The starting design is a 64-residue minibinder modelled against ribonuclease H from Microvirga tunisiensis.

Target sequence: MTNEHAEPVIVAYVNGHTVGNPGPGGWGIAALAKNGTFQELSGTALGSVTNNQMELLAAIALFSRLDRRTEVIVYADSQYLIHGMNEYLAKWKQKAWRTSDGKPVKNAEFWILLDRLTSRHRVTWNWVPGQFISPGNDVADRLAQTAANSQQLAA

Starting binder: MLKPFPSSFIKEAKKQAKKMSVEEVIKKLFKQPKSDEDLRRLVLLILAVFLGEDLDPKVRTRTR

Here is the predicted structure of the unmutated complex.
Amino acid sequence: MTNEHAEPVIVAYVNGHTVGNPGPGGWGIAALAKNGTFQELSGTALGSVTNNQMELLAAIALFSRLDRRTEVIVYADSQYLIHGMNEYLAKWKQKAWRTSDGKPVKNAEFWILLDRLTSRHRVTWNWVPGQFISPGNDVADRLAQTAANSQQLAA
Amino acid sequence: MLKPFPSSFIKEAKKQAKKMSVEEVIKKLFKQPKSDEDLRRLVLLILAVFLGEDLDPKVRTRTR
């Protein structure tokens, strides 16, 4: 049919979790490629981190591991992540990553990194409700919780 | 598919993270990376500073 191969397509659920806030943290990813390959990825953070930082880190971990231009359909239950990427990113860039009172945007270092990682990809950011509504989100959430809890026990 | 980082990049990031303050790492963020490789190295540096030594997360792959 077509001789032009479409760029790869993946659907990914990302989630972050902390024990306390701030506290030990973990992040999780559940990703499904068009060819049926399914991957789970998770990691921990050392030291004390916030929930919002782990939500950002989950997305960063996802995009940092793509080795070519990809269409990525992202689902997350984090309003912070989804609204940041869909609504605030352009405004932050326009204002040099400062708020109206001249202070740096919180977590600007993570937002800048994520923006740069996603710029060569075709990315769609979709919010989903948590808990038992999206099986992919439940997987990512459980991965993040397990990782965060393992970090607490190793403390 | 999600690919692991090259081991040489991870080793370099850990080494640099021990030598650099958070402020120095953040200054690198505001400079345009010259290539995708420089961006990936910057990612690993940020992860090393904020996540410590866990740069090689658990990965499980299934084909269905």

The binder's second and third helices rest on target helices, its tail pairs with the target strand around Phe38 and Glu40, and its N-terminus lies by target Gln39 and Arg65. All structures and binding changes here are computed, and none is confirmed by measurement.

Each round modifies the baseline, the best design so far. Replaced residues are the binder's, and the residues they touch are the target's.

## Round 1

Problem: Leu2 nestles among Gln39, Leu41, Leu62, Arg65 and Leu66, Lys3 meets Arg65 and Asp67, and Arg62 salt-bridges Glu40. Leu2Lys/Lys3Met/Arg62Leu would impair predicted recognition. True?

Solution: True. No reliable pose emerges. Burying a charge or removing a salt bridge could be responsible.

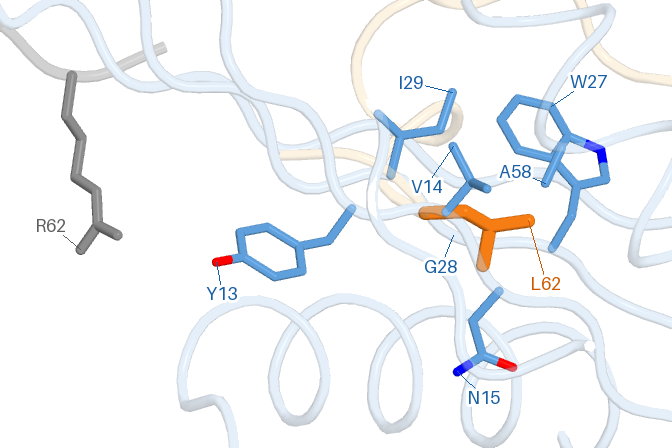
Arg62Leu overlaid on the earlier pose near target Trp27 and Ile29, with the old side chain gray, the new orange and target residues blue. Each close-up shows one of several predicted models, with close polar atoms joined by dashes; the discussion ignores those that don't recur across predictions.

## Round 2

Problem: Helix residue Leu29 contacts Glu109, Ile112 and Leu113, and its backbone hydrogen-bonds to Arg116. Does Leu29Val tend to improve or spoil modelled binding?

Solution: It improves it greatly and becomes the baseline. Valine keeps all three packing partners but loses the hydrogen bond. The smaller side chain may fit more comfortably, though the contacts do not explain the gain.

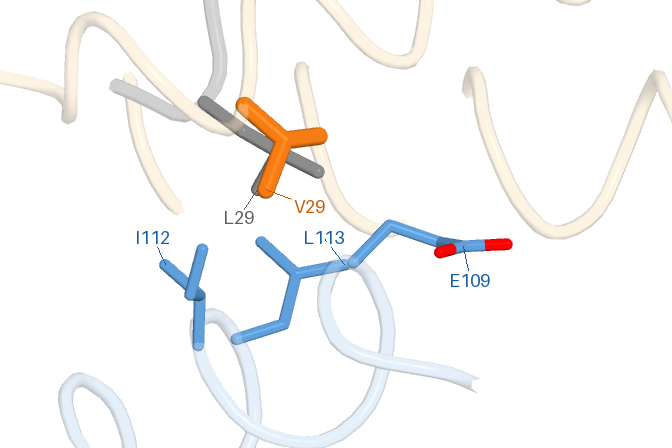
Leu29Val beside target Glu109, Ile112 and Leu113.

## Round 3

Problem: Helix residue Phe30 lies against Ala108 and Ile112, while terminal Arg64 hydrogen-bonds to Gly36, backbone to backbone. Is Phe30Arg/Arg64Val predicted to bind more weakly or more strongly?

Solution: Much more weakly. Val64 keeps the bond and adds Phe38, but Arg30 only grazes the target. Lost nonpolar packing at position 30 is the likelier cause.

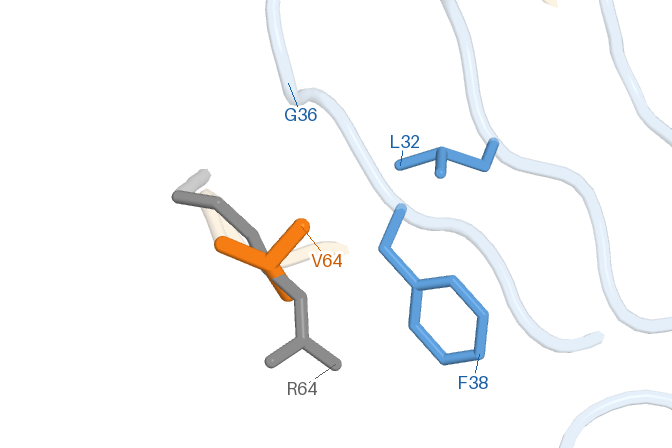
Arg64Val beside target Leu32, Gly36 and Phe38.

## Round 4

Problem: Helix residues Ile26 and Arg40 touch Glu109 and, faintly, Ser64, respectively. Loop residue Val59 contacts Leu41. Can Ile26Val/Arg40Glu/Val59Ile out-bind the baseline in the model?

Solution: Yes, by far, and all three are carried forward. Val26 retains Glu109, Glu40 has no lasting partner, and the longer Ile59 adds Gln39. Binder Phe30 also gains Trp97 and Arg98. Fuller packing may help, but no replacement earns individual credit.

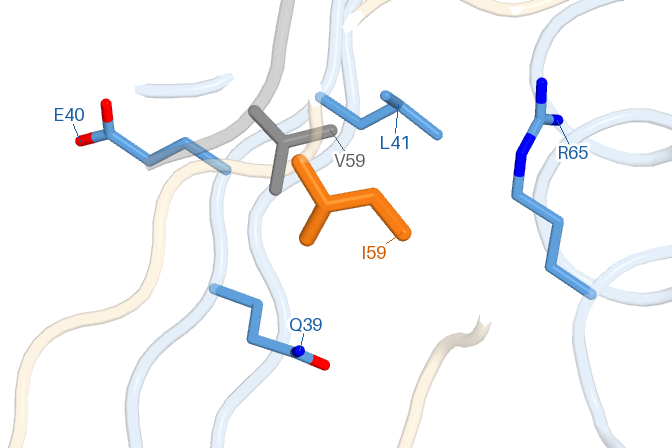
Val59Ile beside target Gln39, Glu40, Leu41 and Arg65.

## Round 5

Problem: Ile59 spans Gln39 and Leu41. True or false: Ile59His changes predicted binding very little.

Solution: False; it deteriorates sharply. Histidine keeps only Leu41, and binder Asp56 loses its salt bridge to Arg65. A polar ring probably suits this spot less than a branched hydrocarbon.

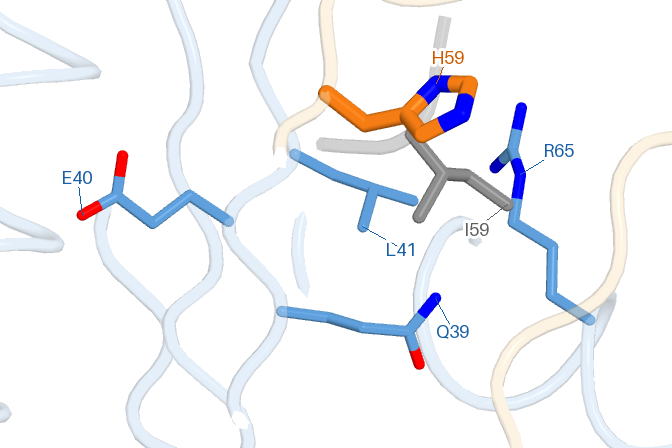
Ile59His beside target Gln39, Leu41 and Arg65.

## Round 6

Problem: In the third helix, Ile46 contacts Glu109, Phe110 and Leu113, and Leu51 contacts Trp27 and Ala45. Loop residue Pro57 touches Trp27, Leu41 and Ser42. Ile46Val/Leu51Tyr/Pro57Thr would impair predicted recognition. True?

Solution: True, severely. Val46 loses Glu109, Tyr51 leaves Trp27 for Val49, Met54 and Phe110, and Thr57 trades Leu41 for a hydrogen bond to Arg65. The new contacts apparently cannot make up for the original fit.

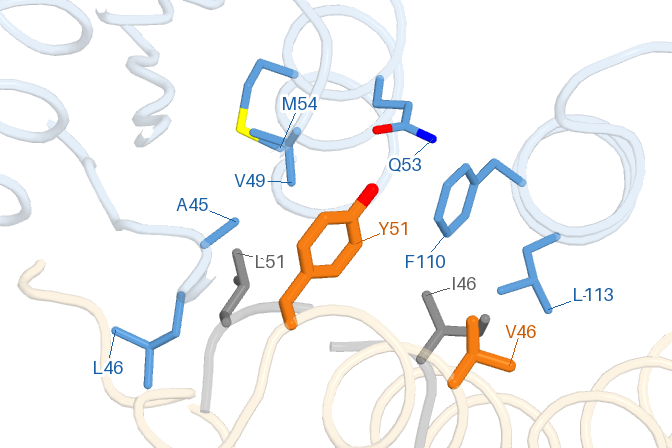
Leu51Tyr and Ile46Val near target Ala45, Met54, Phe110 and Leu113.

## Round 7

Problem: Phe30 now contacts Trp97, Arg98, Pro104, Ala108 and Ile112. Helix residue Phe50 covers Leu57 and Phe110, and Pro57 rests on Trp27. Does Phe30Val/Phe50Trp/Pro57Gly improve or spoil computed binding?

Solution: It spoils it badly, leaving no trustworthy pose. Valine offers less surface, tryptophan may crowd its site, and glycine may loosen the loop.

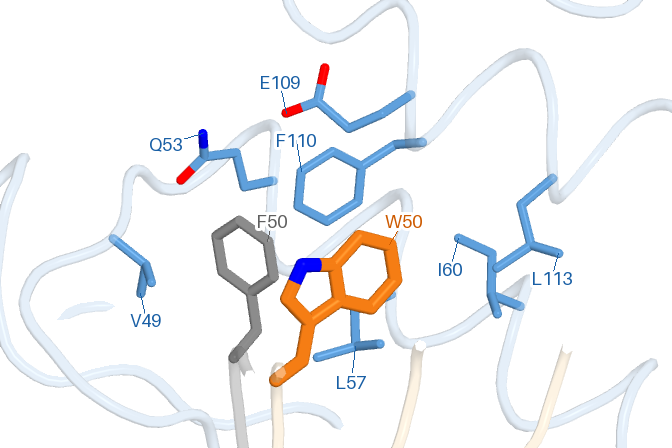
Phe50Trp near target Leu57, Phe110 and Leu113.

## Round 8

Problem: In the third helix, Asp36 brushes Arg120 and Leu39 contacts Leu113, Arg116 and Leu117. Loop residue Lys58 skims Glu40 and Leu41. Weaker or stronger, by prediction: Asp36Glu/Leu39Pro/Lys58Ile?

Solution: Far weaker, with no dependable pose. Proline lacks the backbone hydrogen a helix needs, making it the leading suspect.

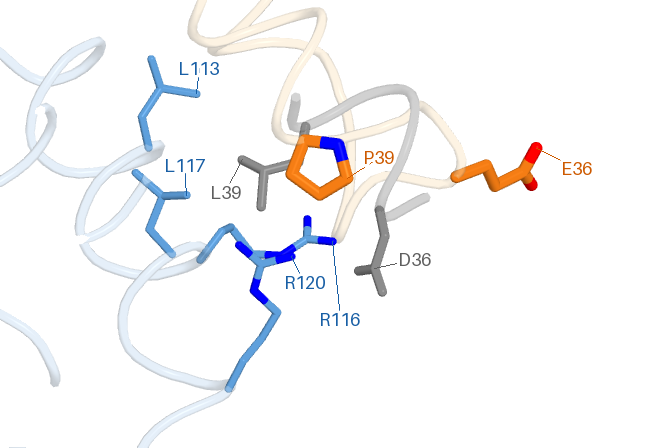
Leu39Pro and Asp36Glu overlaid on the earlier pose near target Leu113, Arg116, Leu117 and Arg120.

## Round 9

Problem: Helix residue Leu47 lightly touches Leu57, Ile60 and Ser64. Is Leu47Met expected to out-bind the baseline?

Solution: No, it falls far short. Methionine makes similarly faint contacts, shifted toward Ala61 and Arg65, which explains little. Binder Phe30 loses Trp97, Arg98 and Pro104, suggesting a wider disturbance.

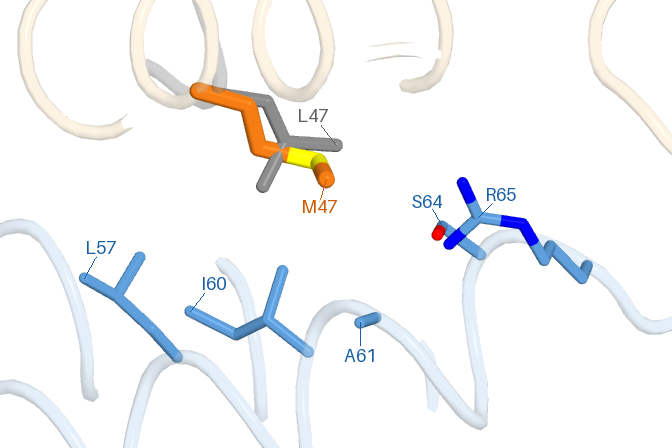
Leu47Met beside target Leu57, Ile60, Ala61, Ser64 and Arg65.

## Round 10

Problem: Loop residue Asp56 salt-bridges Arg65, and Pro57 contacts Trp27, Leu41 and Ser42. True or false: Asp56Tyr/Pro57Ser hardly changes modelled binding.

Solution: False; it deteriorates steeply, and the pose is uncertain. The loop gives up both a complementary charge and proline's rigidity, and either might matter.

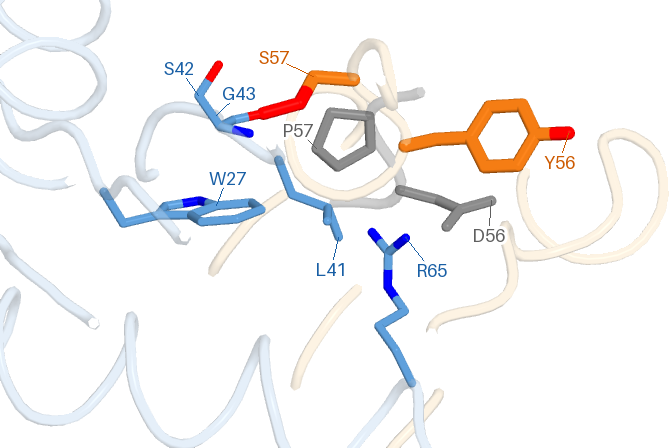
Pro57Ser and Asp56Tyr near target Trp27, Leu41 and Arg65.

## Round 11

Problem: Met1 contacts Ala31, Ala33 and Gln39, Asp36 brushes Arg120, and Leu51 covers Trp27 and Ala45. Met1Gln/Asp36Asn/Leu51Ala would impair predicted recognition. True?

Solution: True, greatly. Asn36 hydrogen-bonds to Arg120, but Gln1 and Ala51 make only glancing contact. Reduced hydrophobic packing probably outweighs the new bond.

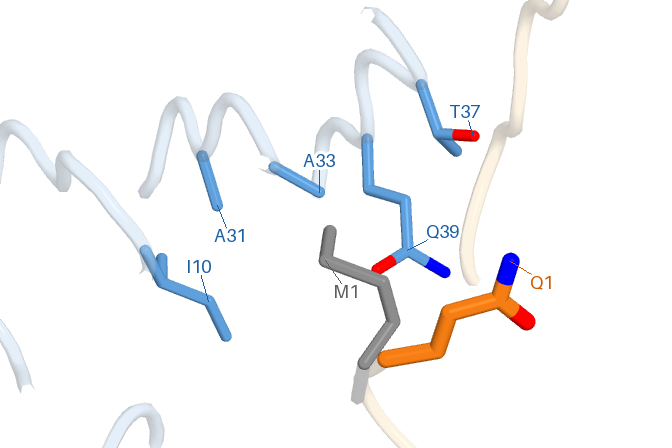
Met1Gln beside target Ala31, Ala33 and Gln39.

## Round 12

Problem: Ile46 sits against Glu109, Phe110 and Leu113. Does Ile46Arg tend to improve or spoil predicted binding?

Solution: It spoils it severely, and no convincing pose is found. Despite nearby Glu109, this largely hydrophobic site probably cannot accommodate a long, charged side chain.

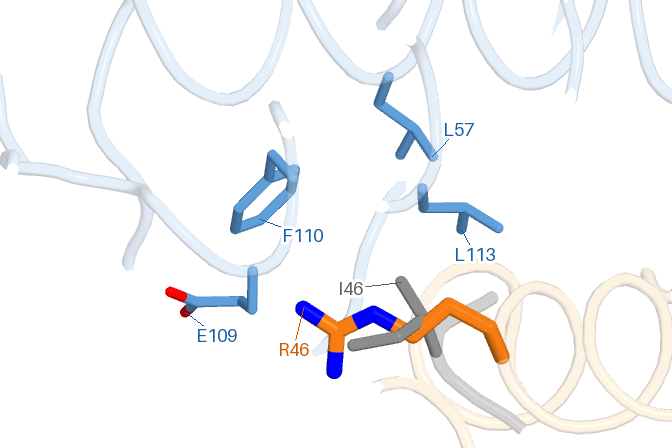
Ile46Arg near target Glu109, Phe110 and Leu113.

## Round 13

Problem: Loop residue Gln32 grazes Trp97 and Ile112, while helix residues Asp36 and Leu42 graze Arg120 and Leu113, respectively. Weaker or stronger in the model: Gln32Glu/Asp36Asn/Leu42Met?

Solution: Weaker. Asn36 again hydrogen-bonds to Arg120, while Glu32 and Met42 remain peripheral. Binder Phe30 loses Trp97, Arg98 and Pro104, which may contribute.

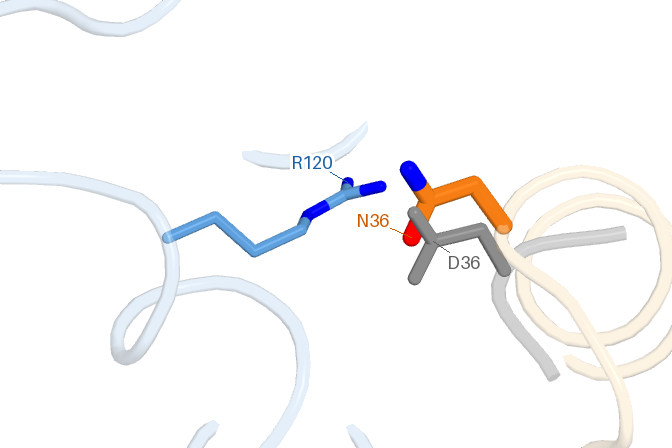
Asp36Asn beside target Arg120.

## Round 14

Problem: Near the N-terminus, Lys3 salt-bridges Asp67 and shares a backbone hydrogen bond with Arg65. Can Lys3Asn beat the baseline's predicted binding?

Solution: No, it falls far short. Asparagine keeps the backbone bond but offers Asp67 only a neutral hydrogen bond, suggesting that lysine's charge and reach matter.

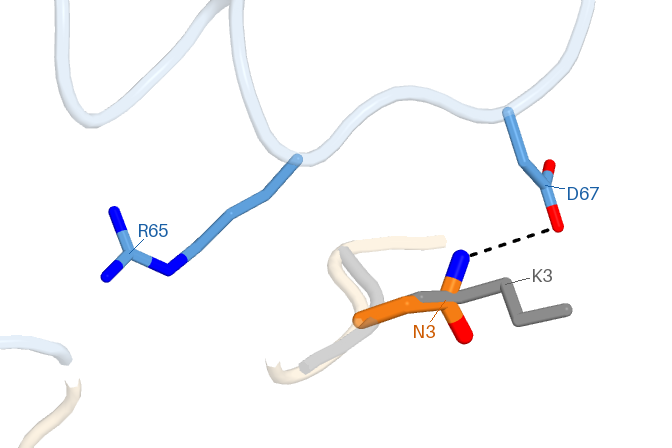
Lys3Asn beside target Arg65 and Asp67.

## Round 15

Problem: Leu2 contacts Gln39, Leu62, Arg65 and Leu66, and Phe30 spans the patch from Trp97 to Ile112. True or false: Leu2Tyr/Phe30Met barely alters computed binding.

Solution: False; it deteriorates. Tyr2 gains Leu41 but loses Leu62, Leu66 and the backbone bond to Gln39, while Met30 loses Ala108 and Ile112. Both may fit their nonpolar sites less well.

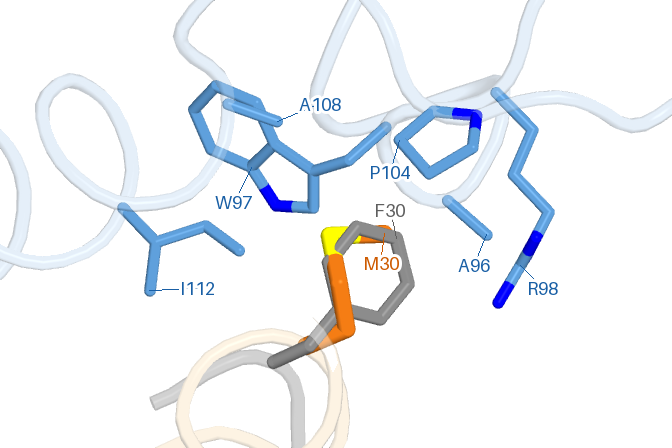
Phe30Met near target Trp97, Arg98, Pro104, Ala108 and Ile112.

## Round 16

Problem: Phe30 occupies that same patch, and Leu47 skims Leu57, Ile60 and Ser64. Phe30His/Leu47Phe would impair predicted recognition. True?

Solution: Not true; it stays about level, and the baseline stands. His30 contacts only Pro104 and Glu109, whereas Phe47 settles against Leu57, Ile60 and Ala61. A gain at one site may offset a loss at the other.

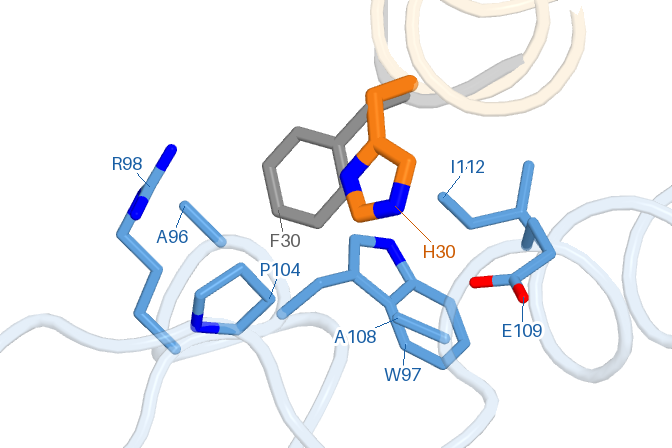
Phe30His near target Trp97, Pro104 and Glu109.

## Round 17

Problem: Loop residue Asp54 hydrogen-bonds to Thr44 and its backbone, and Arg64 now only brushes Gly36. Does Asp54Thr/Arg64Val improve or spoil modelled binding?

Solution: It improves it, and both are kept. Thr54 retains the bond to Thr44's backbone and adds Gly43. Val64 makes a backbone bond with Gly36 and lies against Phe38. Either packing gain could help, and Val64's presence here further implicates Arg30 in round 3.

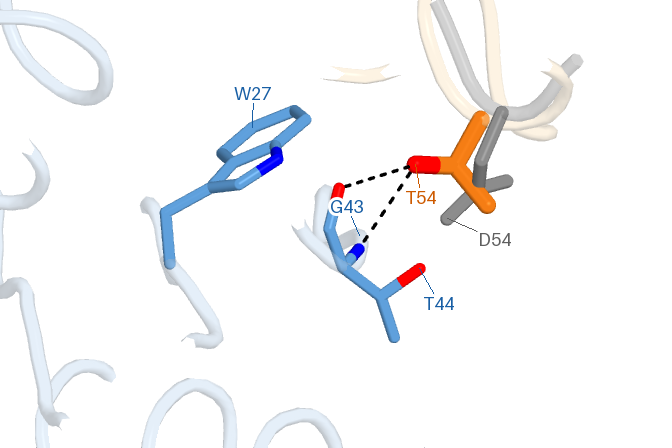
Asp54Thr beside target Trp27, Gly43 and Thr44.

## What the target wants

The best design, Ile26Val/Leu29Val/Arg40Glu/Asp54Thr/Val59Ile/Arg64Val, has a confidently modelled interface and is predicted to bind far better than the start.

Final binder: MLKPFPSSFIKEAKKQAKKMSVEEVVKKVFKQPKSDEDLERLVLLILAVFLGETLDPKIRTRTV

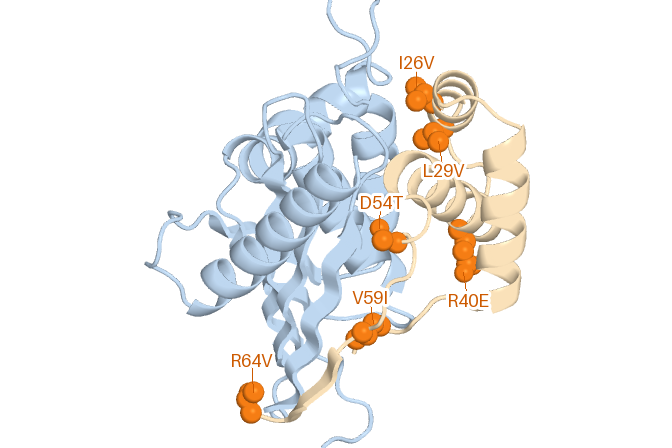
The final complex, with the target pale blue, the binder pale orange and the changed side chains as orange spheres.

Against the target's helices and adjoining loops, the predictions favor nonpolar binder residues: compact Val29, aliphatic Leu39 and Ile46, and aromatic Phe30 and Phe50. Along its strands, they favor binder Leu2, Leu51, Pro57 and Ile59, with a tail that pairs through its backbone. They also favor keeping the salt bridges from binder Lys3, Asp56 and Arg62 to target Asp67, Arg65 and Glu40.

Single replacements support valine at binder position 29 and argue against asparagine at 3, arginine at 46, methionine at 47 and histidine at 59. The other preferences rest on combined replacements and are less certain, but they suggest avoiding proline within the third helix, charges on hydrophobic patches, and added flexibility at binder position 57.